# Side-chain swaps in a nanobody against the molybdopterin synthase sulfur carrier subunit

The target was the molybdopterin synthase sulfur carrier subunit from Erythrobacteraceae.

Target sequence: MKQGIRIVYLGRLAEVAGKPESEIGSSFGELDWPDILAVLDNHVADGLADAVRDERVKVALNGAVLADRESLVARNGDEVAFLPPVSGG

Starting nanobody, numbered sequentially along the chain: QGQLVESGGGLVQPGGSLRLSCADAGSTRRPNVMAWYRQAPGKERELVARIIGGDLINYADFVKGRFTISRDNAKSTLYLQMNSLKPEDTAMYYCARIDYTQPGTEYYWGQGTRVTVSA

Modelled complex:
Amino acid sequence: MKQGIRIVYLGRLAEVAGKPESEIGSSFGELDWPDILAVLDNHVADGLADAVRDERVKVALNGAVLADRESLVARNGDEVAFLPPVSGG
Amino acid sequence: QGQLVESGGGLVQPGGSLRLSCADAGSTRRPNVMAWYRQAPGKERELVARIIGGDLINYADFVKGRFTISRDNAKSTLYLQMNSLKPEDTAMYYCARIDYTQPGTEYYWGQGTRVTVSA
């Protein structure tokens, strides 16, 4: 299967990740919020999971910003975007 | 609570098989990330296999199809089926639970079980 979960890093998060996006090739089903943090830490970059833990970072699933990012569940074919705070800090 | 207890290690001949088990004693939670690590004498502890979420599995390159990680959620038990064992697989094998929580990532380790592969 070629479909996976696409993870997009915006703003400074792309610098922390070392790339603008990742694709997690998964035929294993769904990943919840802790699973996504584990993927960022183990398969993308040191410090990325911690950077995303900042409560001001927003998460969009397929373009829709989640009211509660800890309720995230991503499945193959989904796109997850991490949006840093807008204040430019 | 939540202690990891490994078993199944032992002495085996090259080409043999072992099945390691890791019981999460005293815990009723299903952890989202579990792994097997190993440490040979004089070497650093290294990842063998990891299972994330439902069944997203990663193996170290040296495994190359010889080992299979799995878990039985009903029994809160993690397994490592080790086939075609080689002398270089000789090591202490550790079970790990890795909690990716808001305070930070926490590692919980078992005591280890020894695997010795020799003629």

All structures and effects on binding were computed predictions, not measurements.

## 1. Asp55 to Tyr, Gly104 to Arg and Thr105 to Tyr

These swaps left the nanobody a weaker predicted binder than the starting design, which remained the current lead. They removed a negative charge from CDR2 and added bulk to CDR3. Neither design could be placed reliably on the target, so contacts could not explain the loss.

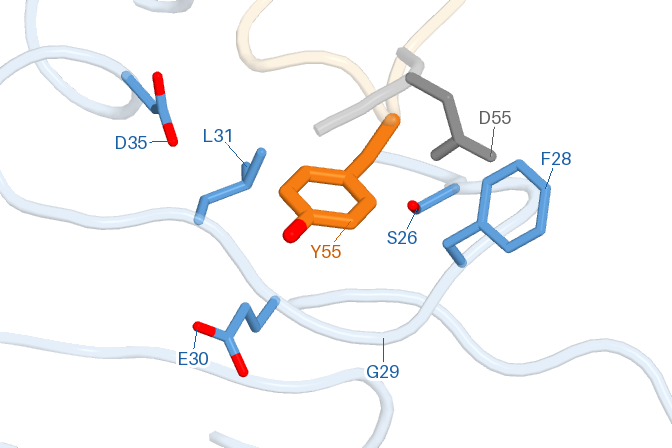
Asp55 to Tyr, with the old side chain in gray, the new one in orange and target residues, including Ser26, Phe28 and Asp35, in blue. Throughout, dashed lines are the polar contacts of just the one model drawn; the text follows the consensus of the predictions, so the two can differ.

## 2. Asn32 to Asp, Asn58 to Pro and Gln102 to Ser

In the starting nanobody, this step reduced predicted binding and was dropped. It put an acid in CDR1, a rigid proline in CDR2 and a smaller polar residue in CDR3. The binding geometry stayed uncertain, leaving the cause open.

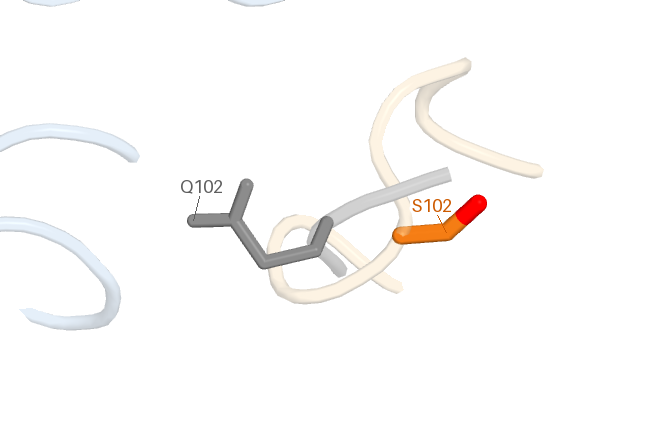
Gln102 to Ser, with the old binder laid onto the new pose and no target residue close enough to draw.

## 3. Gly53 to Val and Gln102 to Ser

With this change, the modelled hold on the target became far tighter, and the variant became the current lead. The nanobody now adopted a well-defined pose. Its Val53, in CDR2, rested against target Leu31 and Asp35, while its Ser102 only grazed target Arg53. Valine plausibly supplied nonpolar surface that glycine lacked and stiffened the loop, although the swaps were not tested separately.

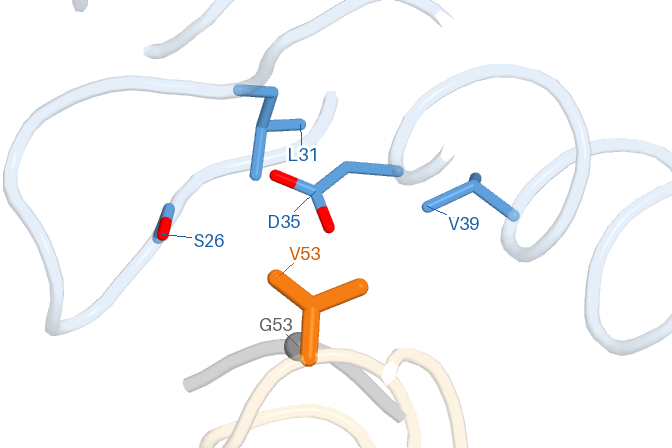
Gly53 to Val beside target Ser26, Leu31, Asp35 and Val39, with the old binder laid onto the new pose.

## 4. Asn32 to Thr and Thr101 to Ser

The predicted effect of this pair was weaker binding than the current lead's. Binder Asn32 had hydrogen-bonded to Asp35 and packed against Pro34 and Ala38 on a target helix. Threonine kept only the Pro34 contact, perhaps because its hydroxyl had less reach than the amide. In CDR3, Ser101 brushed target Pro34, where Thr101 had lacked a stable partner.

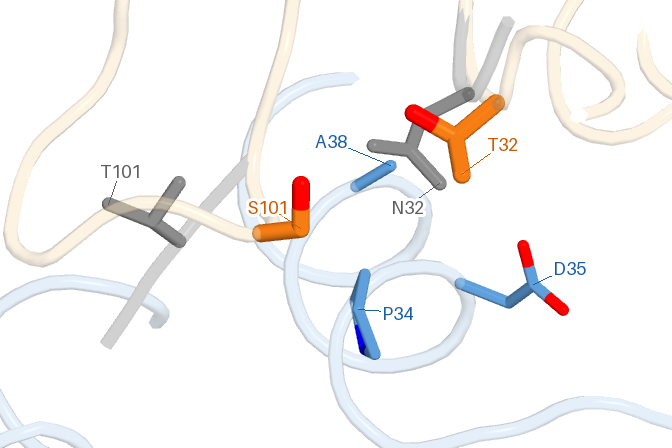
Asn32 to Thr and Thr101 to Ser near target Pro34, Asp35 and Ala38.

## 5. Asn32 to Ile, Leu56 to Gln and Thr101 to Glu

Swapping in these residues left a far weaker predicted binder with no dependable pose. Isoleucine could not reproduce the hydrogen bond to target Asp35, and glutamine put a polar group where CDR2 Leu56 had lain against target Val39 and His43. Either could have mattered, as could the new charge in CDR3.

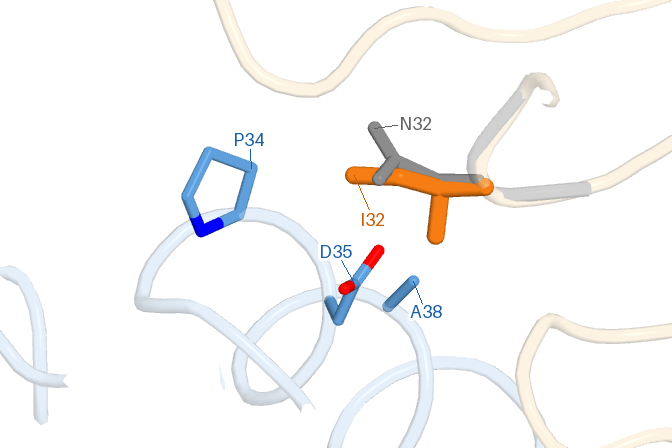
Asn32 to Ile, laid onto the earlier pose, with target Pro34, Asp35 and Ala38.

## 6. Thr28 to Phe, Val53 to Gly and Asn58 to Lys

In the current lead, this step sharply reduced computed binding, and the pose became uncertain. Binder Thr28 had made no lasting contact, and binder Asn58 had only skimmed target Asn42. Removing the valine that sat against target Leu31 and Asp35 was therefore the most plausible cause, though not an isolated one.

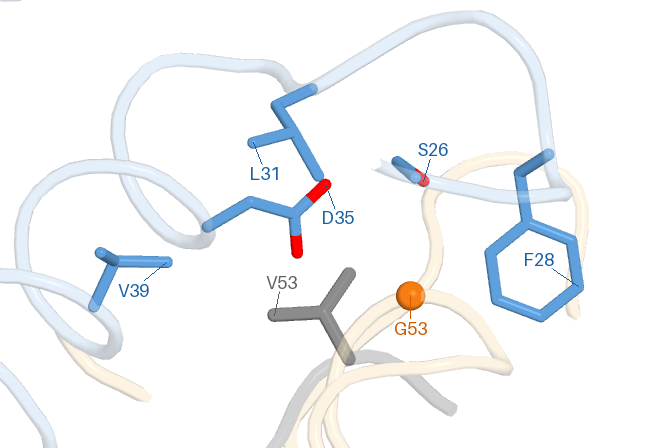
Val53 to Gly with target Ser26, Phe28, Leu31, Asp35 and Val39.

## 7. Arg29 to Thr, Leu56 to Lys and Thr101 to Val

This change made the predicted hold far looser, and no settled pose remained. Arg29 in CDR1 had formed salt bridges with target Asp32 and Asp35, which neutral threonine could not replace. Lysine also brought a charge to the site beside target Val39, where leucine was presumably better suited. Binder Thr101 had no regular contact to lose.

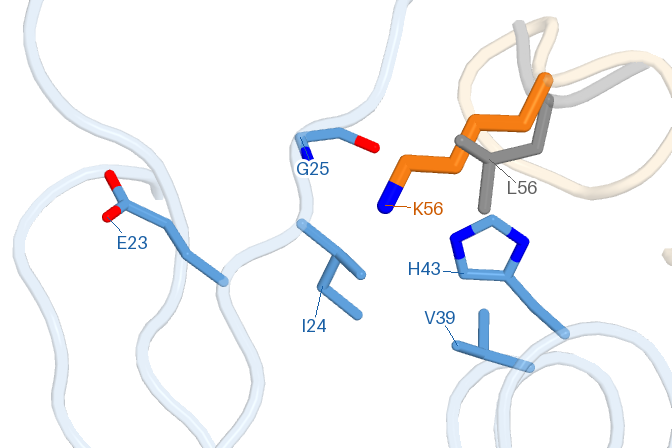
Leu56 to Lys, laid onto the earlier pose, near target Ile24, Val39 and His43.

## 8. Arg30 to Leu and Asn32 to Arg

The expected effect of these CDR1 swaps was much weaker binding. Binder Arg30 had packed against target Phe28 and paired with Asp35, whereas leucine found no steady partner. The new Arg32 formed salt bridges with target Asp32 and Asp35, but binder Arg29 lost its own, suggesting that one arginine had merely displaced another. Binder Arg50 also lost its hydrogen bond to the backbone of target Asn42.

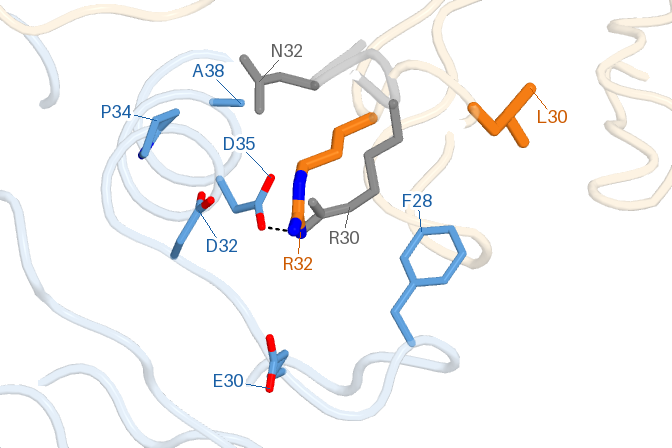
Arg30 to Leu and Asn32 to Arg near target Phe28, Asp32, Pro34 and Asp35.

## 9. Asn32 to Glu, Asp55 to Gln and Thr101 to Glu

These swaps left the nanobody a far weaker modelled binder, without a reliable placement. Binder Asp55 had hydrogen-bonded to the backbone of target Ser26 and Ser27, a loop that probably suited a short carboxylate better than a longer amide. Binder Glu32 may also have been repelled by target Asp35.

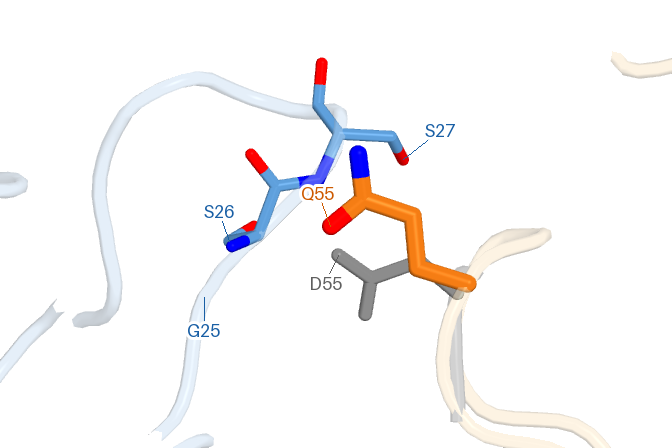
Asp55 to Gln, laid onto the earlier pose, with target Gly25, Ser26 and Ser27.

## 10. Leu56 to Thr, Thr101 to Gln and Ser102 to Asp

In the current lead, this combination greatly reduced predicted binding and left the pose unresolved. Threonine, shorter and more polar than leucine, may have failed to cover target Val39 and His43. The two CDR3 positions had made little contact, but their share of the loss could not be separated.

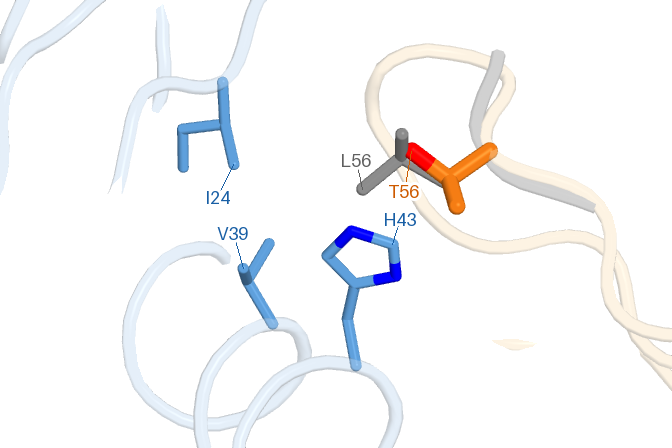
Leu56 to Thr, laid onto the earlier pose, with target Ile24, Val39 and His43.

## 11. Asn58 to Tyr, Thr101 to Ser and Gly104 to Asn

After this change the computed hold was tighter, and all three swaps passed into the current lead. Binder Ser101 and Asn104 made backbone hydrogen bonds to target Arg53, which Gly104 had scarcely reached. Binder Tyr58 had no consistent partner, and binder Arg50 lost a hydrogen bond to target Asn42. The gain may thus have reflected a better-seated CDR3 backbone.

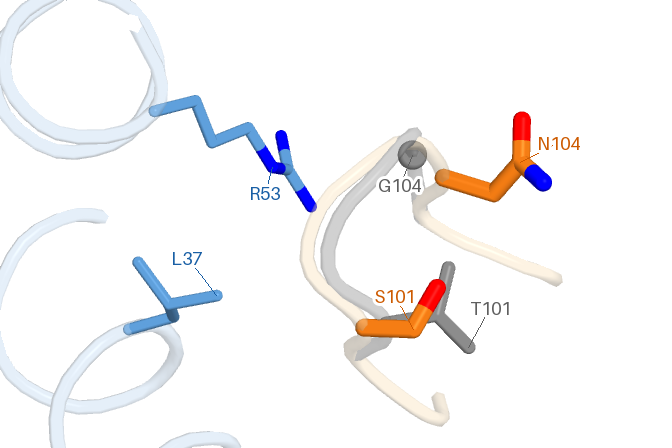
Thr101 to Ser and Gly104 to Asn with target Leu37 and Arg53.

## 12. Arg30 to Lys and Asn104 to Tyr

The predicted result of this pair was weaker binding, and neither swap was kept. Binder Lys30 retained the salt bridge to target Asp35 and added Asp32, but binder Arg29 lost its bridge to Asp35. CDR3 positions 101 and 104 gave up their backbone hydrogen bonds to target Arg53, and a new one from binder Pro103 apparently did not compensate.

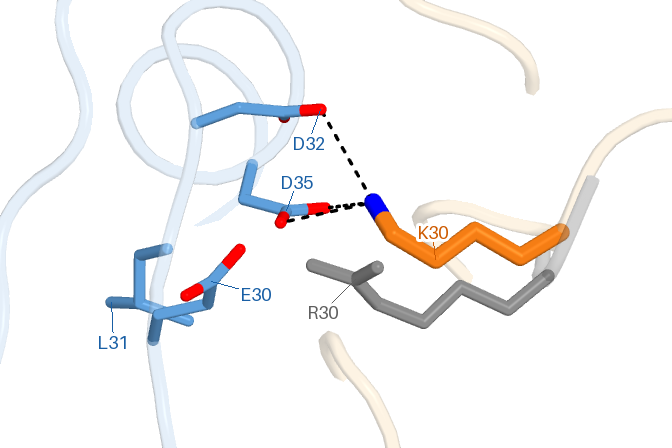
Arg30 to Lys with target Glu30, Leu31, Asp32 and Asp35.

## 13. Pro103 to Arg and Asn104 to Arg

Swapping in both arginines gave a stronger predicted binder, which became the current lead. The contacts did not explain the gain. Binder position 103 still only grazed target Arg53, position 104 kept its backbone hydrogen bond to that residue, and binder Ser102 lost its own.

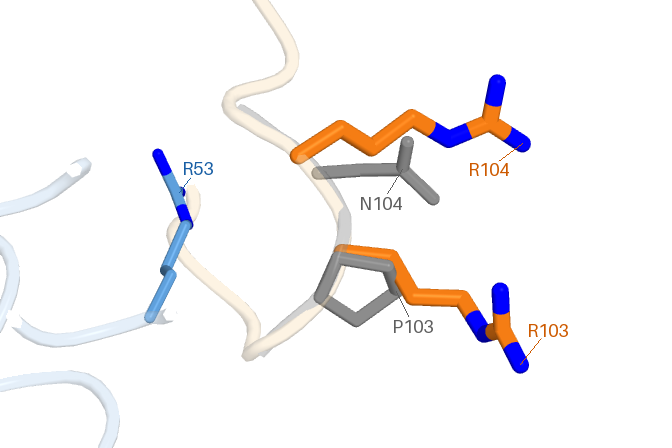
Pro103 to Arg and Asn104 to Arg beside target Arg53.

## 14. Asn32 to Ser and Thr105 to Leu

In the current lead, these swaps greatly reduced modelled binding. Binder Ser32 kept the hydrogen bond to target Asp35 but no longer packed against Pro34 and Ala38. Leu105 lacked threonine's hydroxyl, and CDR3 positions 104 and 105 both lost hydrogen bonds to target Arg53. Both loops may therefore have contributed.

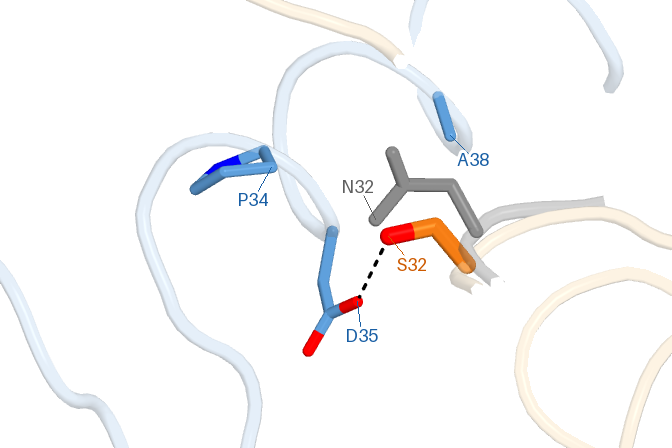
Asn32 to Ser with target Pro34, Asp35 and Ala38.

## 15. Asn32 to Ala and Asp55 to Met

With this change, the predicted hold became far looser. Alanine made only glancing contact with target Pro34, Asp35 and Ala38. Methionine still lay against target Gly25 and Ser26 but lost the aspartate's hydrogen bonds to Ser26 and Ser27. A new backbone bond from binder Gly54 to target Ser27 seemed insufficient to replace the missing polar groups.

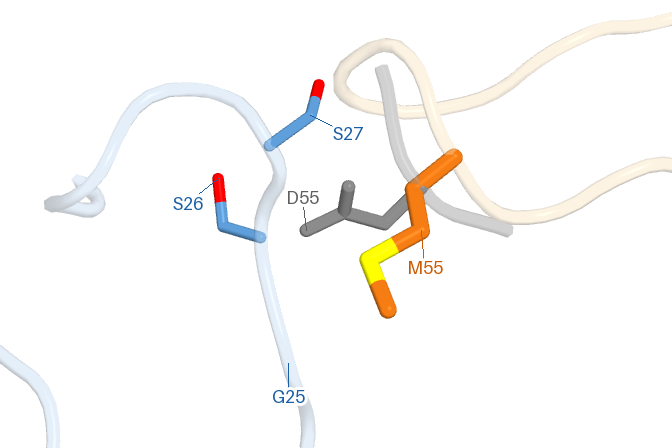
Asp55 to Met with target Gly25, Ser26 and Ser27.

## 16. Arg29 to Ser, Val53 to Gly and Tyr58 to Ala

The expected effect of shortening these side chains was much weaker binding. Binder Ser29 lost the salt bridges to target Asp32 and Asp35. Binder Gly53 merely brushed target Phe28, where valine had nestled against Leu31, Asp35 and Val39. Alanine removed the hydrogen bond that the current lead's Tyr58 made to target His43. Each loss could have contributed.

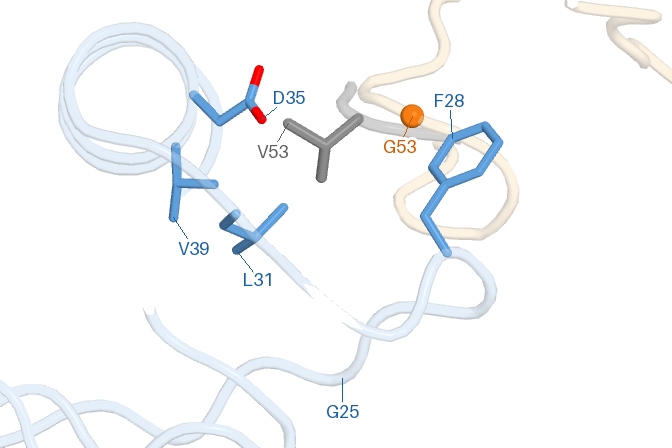
Val53 to Gly with target Gly25, Phe28, Leu31, Asp35 and Val39.

## 17. Arg29 to Ser and Asn32 to Thr

These swaps left a far weaker predicted binder, and the current lead stood. Serine again gave up the salt bridges, while threonine packed against target Asp35 and Ala38 without hydrogen bonding. Binder Val53 and Asp55 also lost hydrogen bonds to target Ser26, suggesting that the disturbance in CDR1 had spread to CDR2.

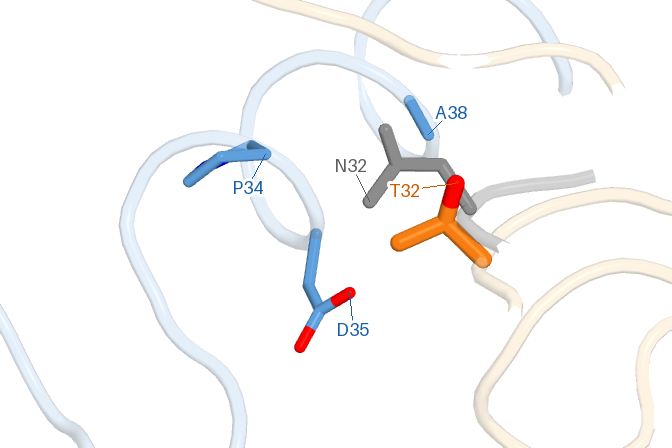
Asn32 to Thr with target Pro34, Asp35 and Ala38.

## The final design and what the predictions favored

The best design came from step 13 and was predicted to bind far better than the start, with a confidently modelled interface. Its net swaps were Gly53 to Val, Asn58 to Tyr, Thr101 to Ser, Gln102 to Ser, Pro103 to Arg and Gly104 to Arg.

Final sequence: QGQLVESGGGLVQPGGSLRLSCADAGSTRRPNVMAWYRQAPGKERELVARIIVGDLIYYADFVKGRFTISRDNAKSTLYLQMNSLKPEDTAMYYCARIDYSSRRTEYYWGQGTRVTVSA

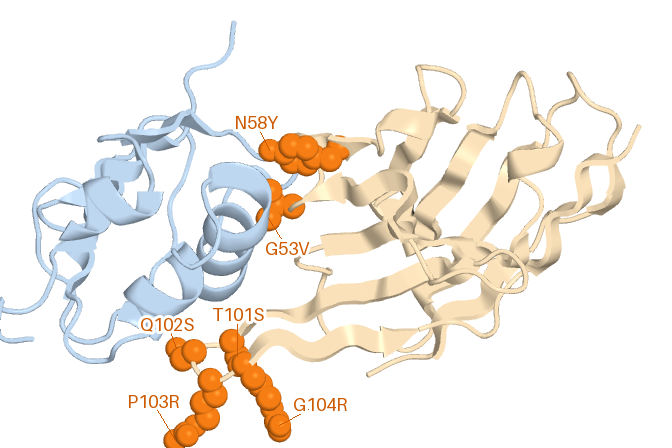
The final complex, with the target in pale blue, the binder in pale orange and side chains that differ from the start as orange spheres.

Because every step combined swaps, preferences at single positions remained inferences. In CDR1, the predictions favored arginines at 29 and 30, facing the acidic patch of target Asp32 and Asp35. They also favored binder Asn32, whose combination of a hydrogen bond to target Asp35 and packing against Pro34 and Ala38 was seen with no replacement.

In CDR2, they favored nonpolar Val53 and Leu56 over target Leu31, Val39 and His43, and a short hydrogen-bond acceptor, Asp55, against the target's Ser26 loop. CDR3 did best with its backbone and Thr105 bonded to target Arg53, and its Ser102 bonded to target Trp33 and Glu70. Binder Arg50, Ile52 and Tyr100 met the helix around target Asn42, and framework Asn73 met target Phe28, but none of these was varied.

The predictions disfavored variants that replaced binder Asn32 or Asp55, removed a CDR1 arginine, returned position 53 to glycine, made position 56 polar or charged, or cost CDR3 its hydrogen bonds to target Arg53.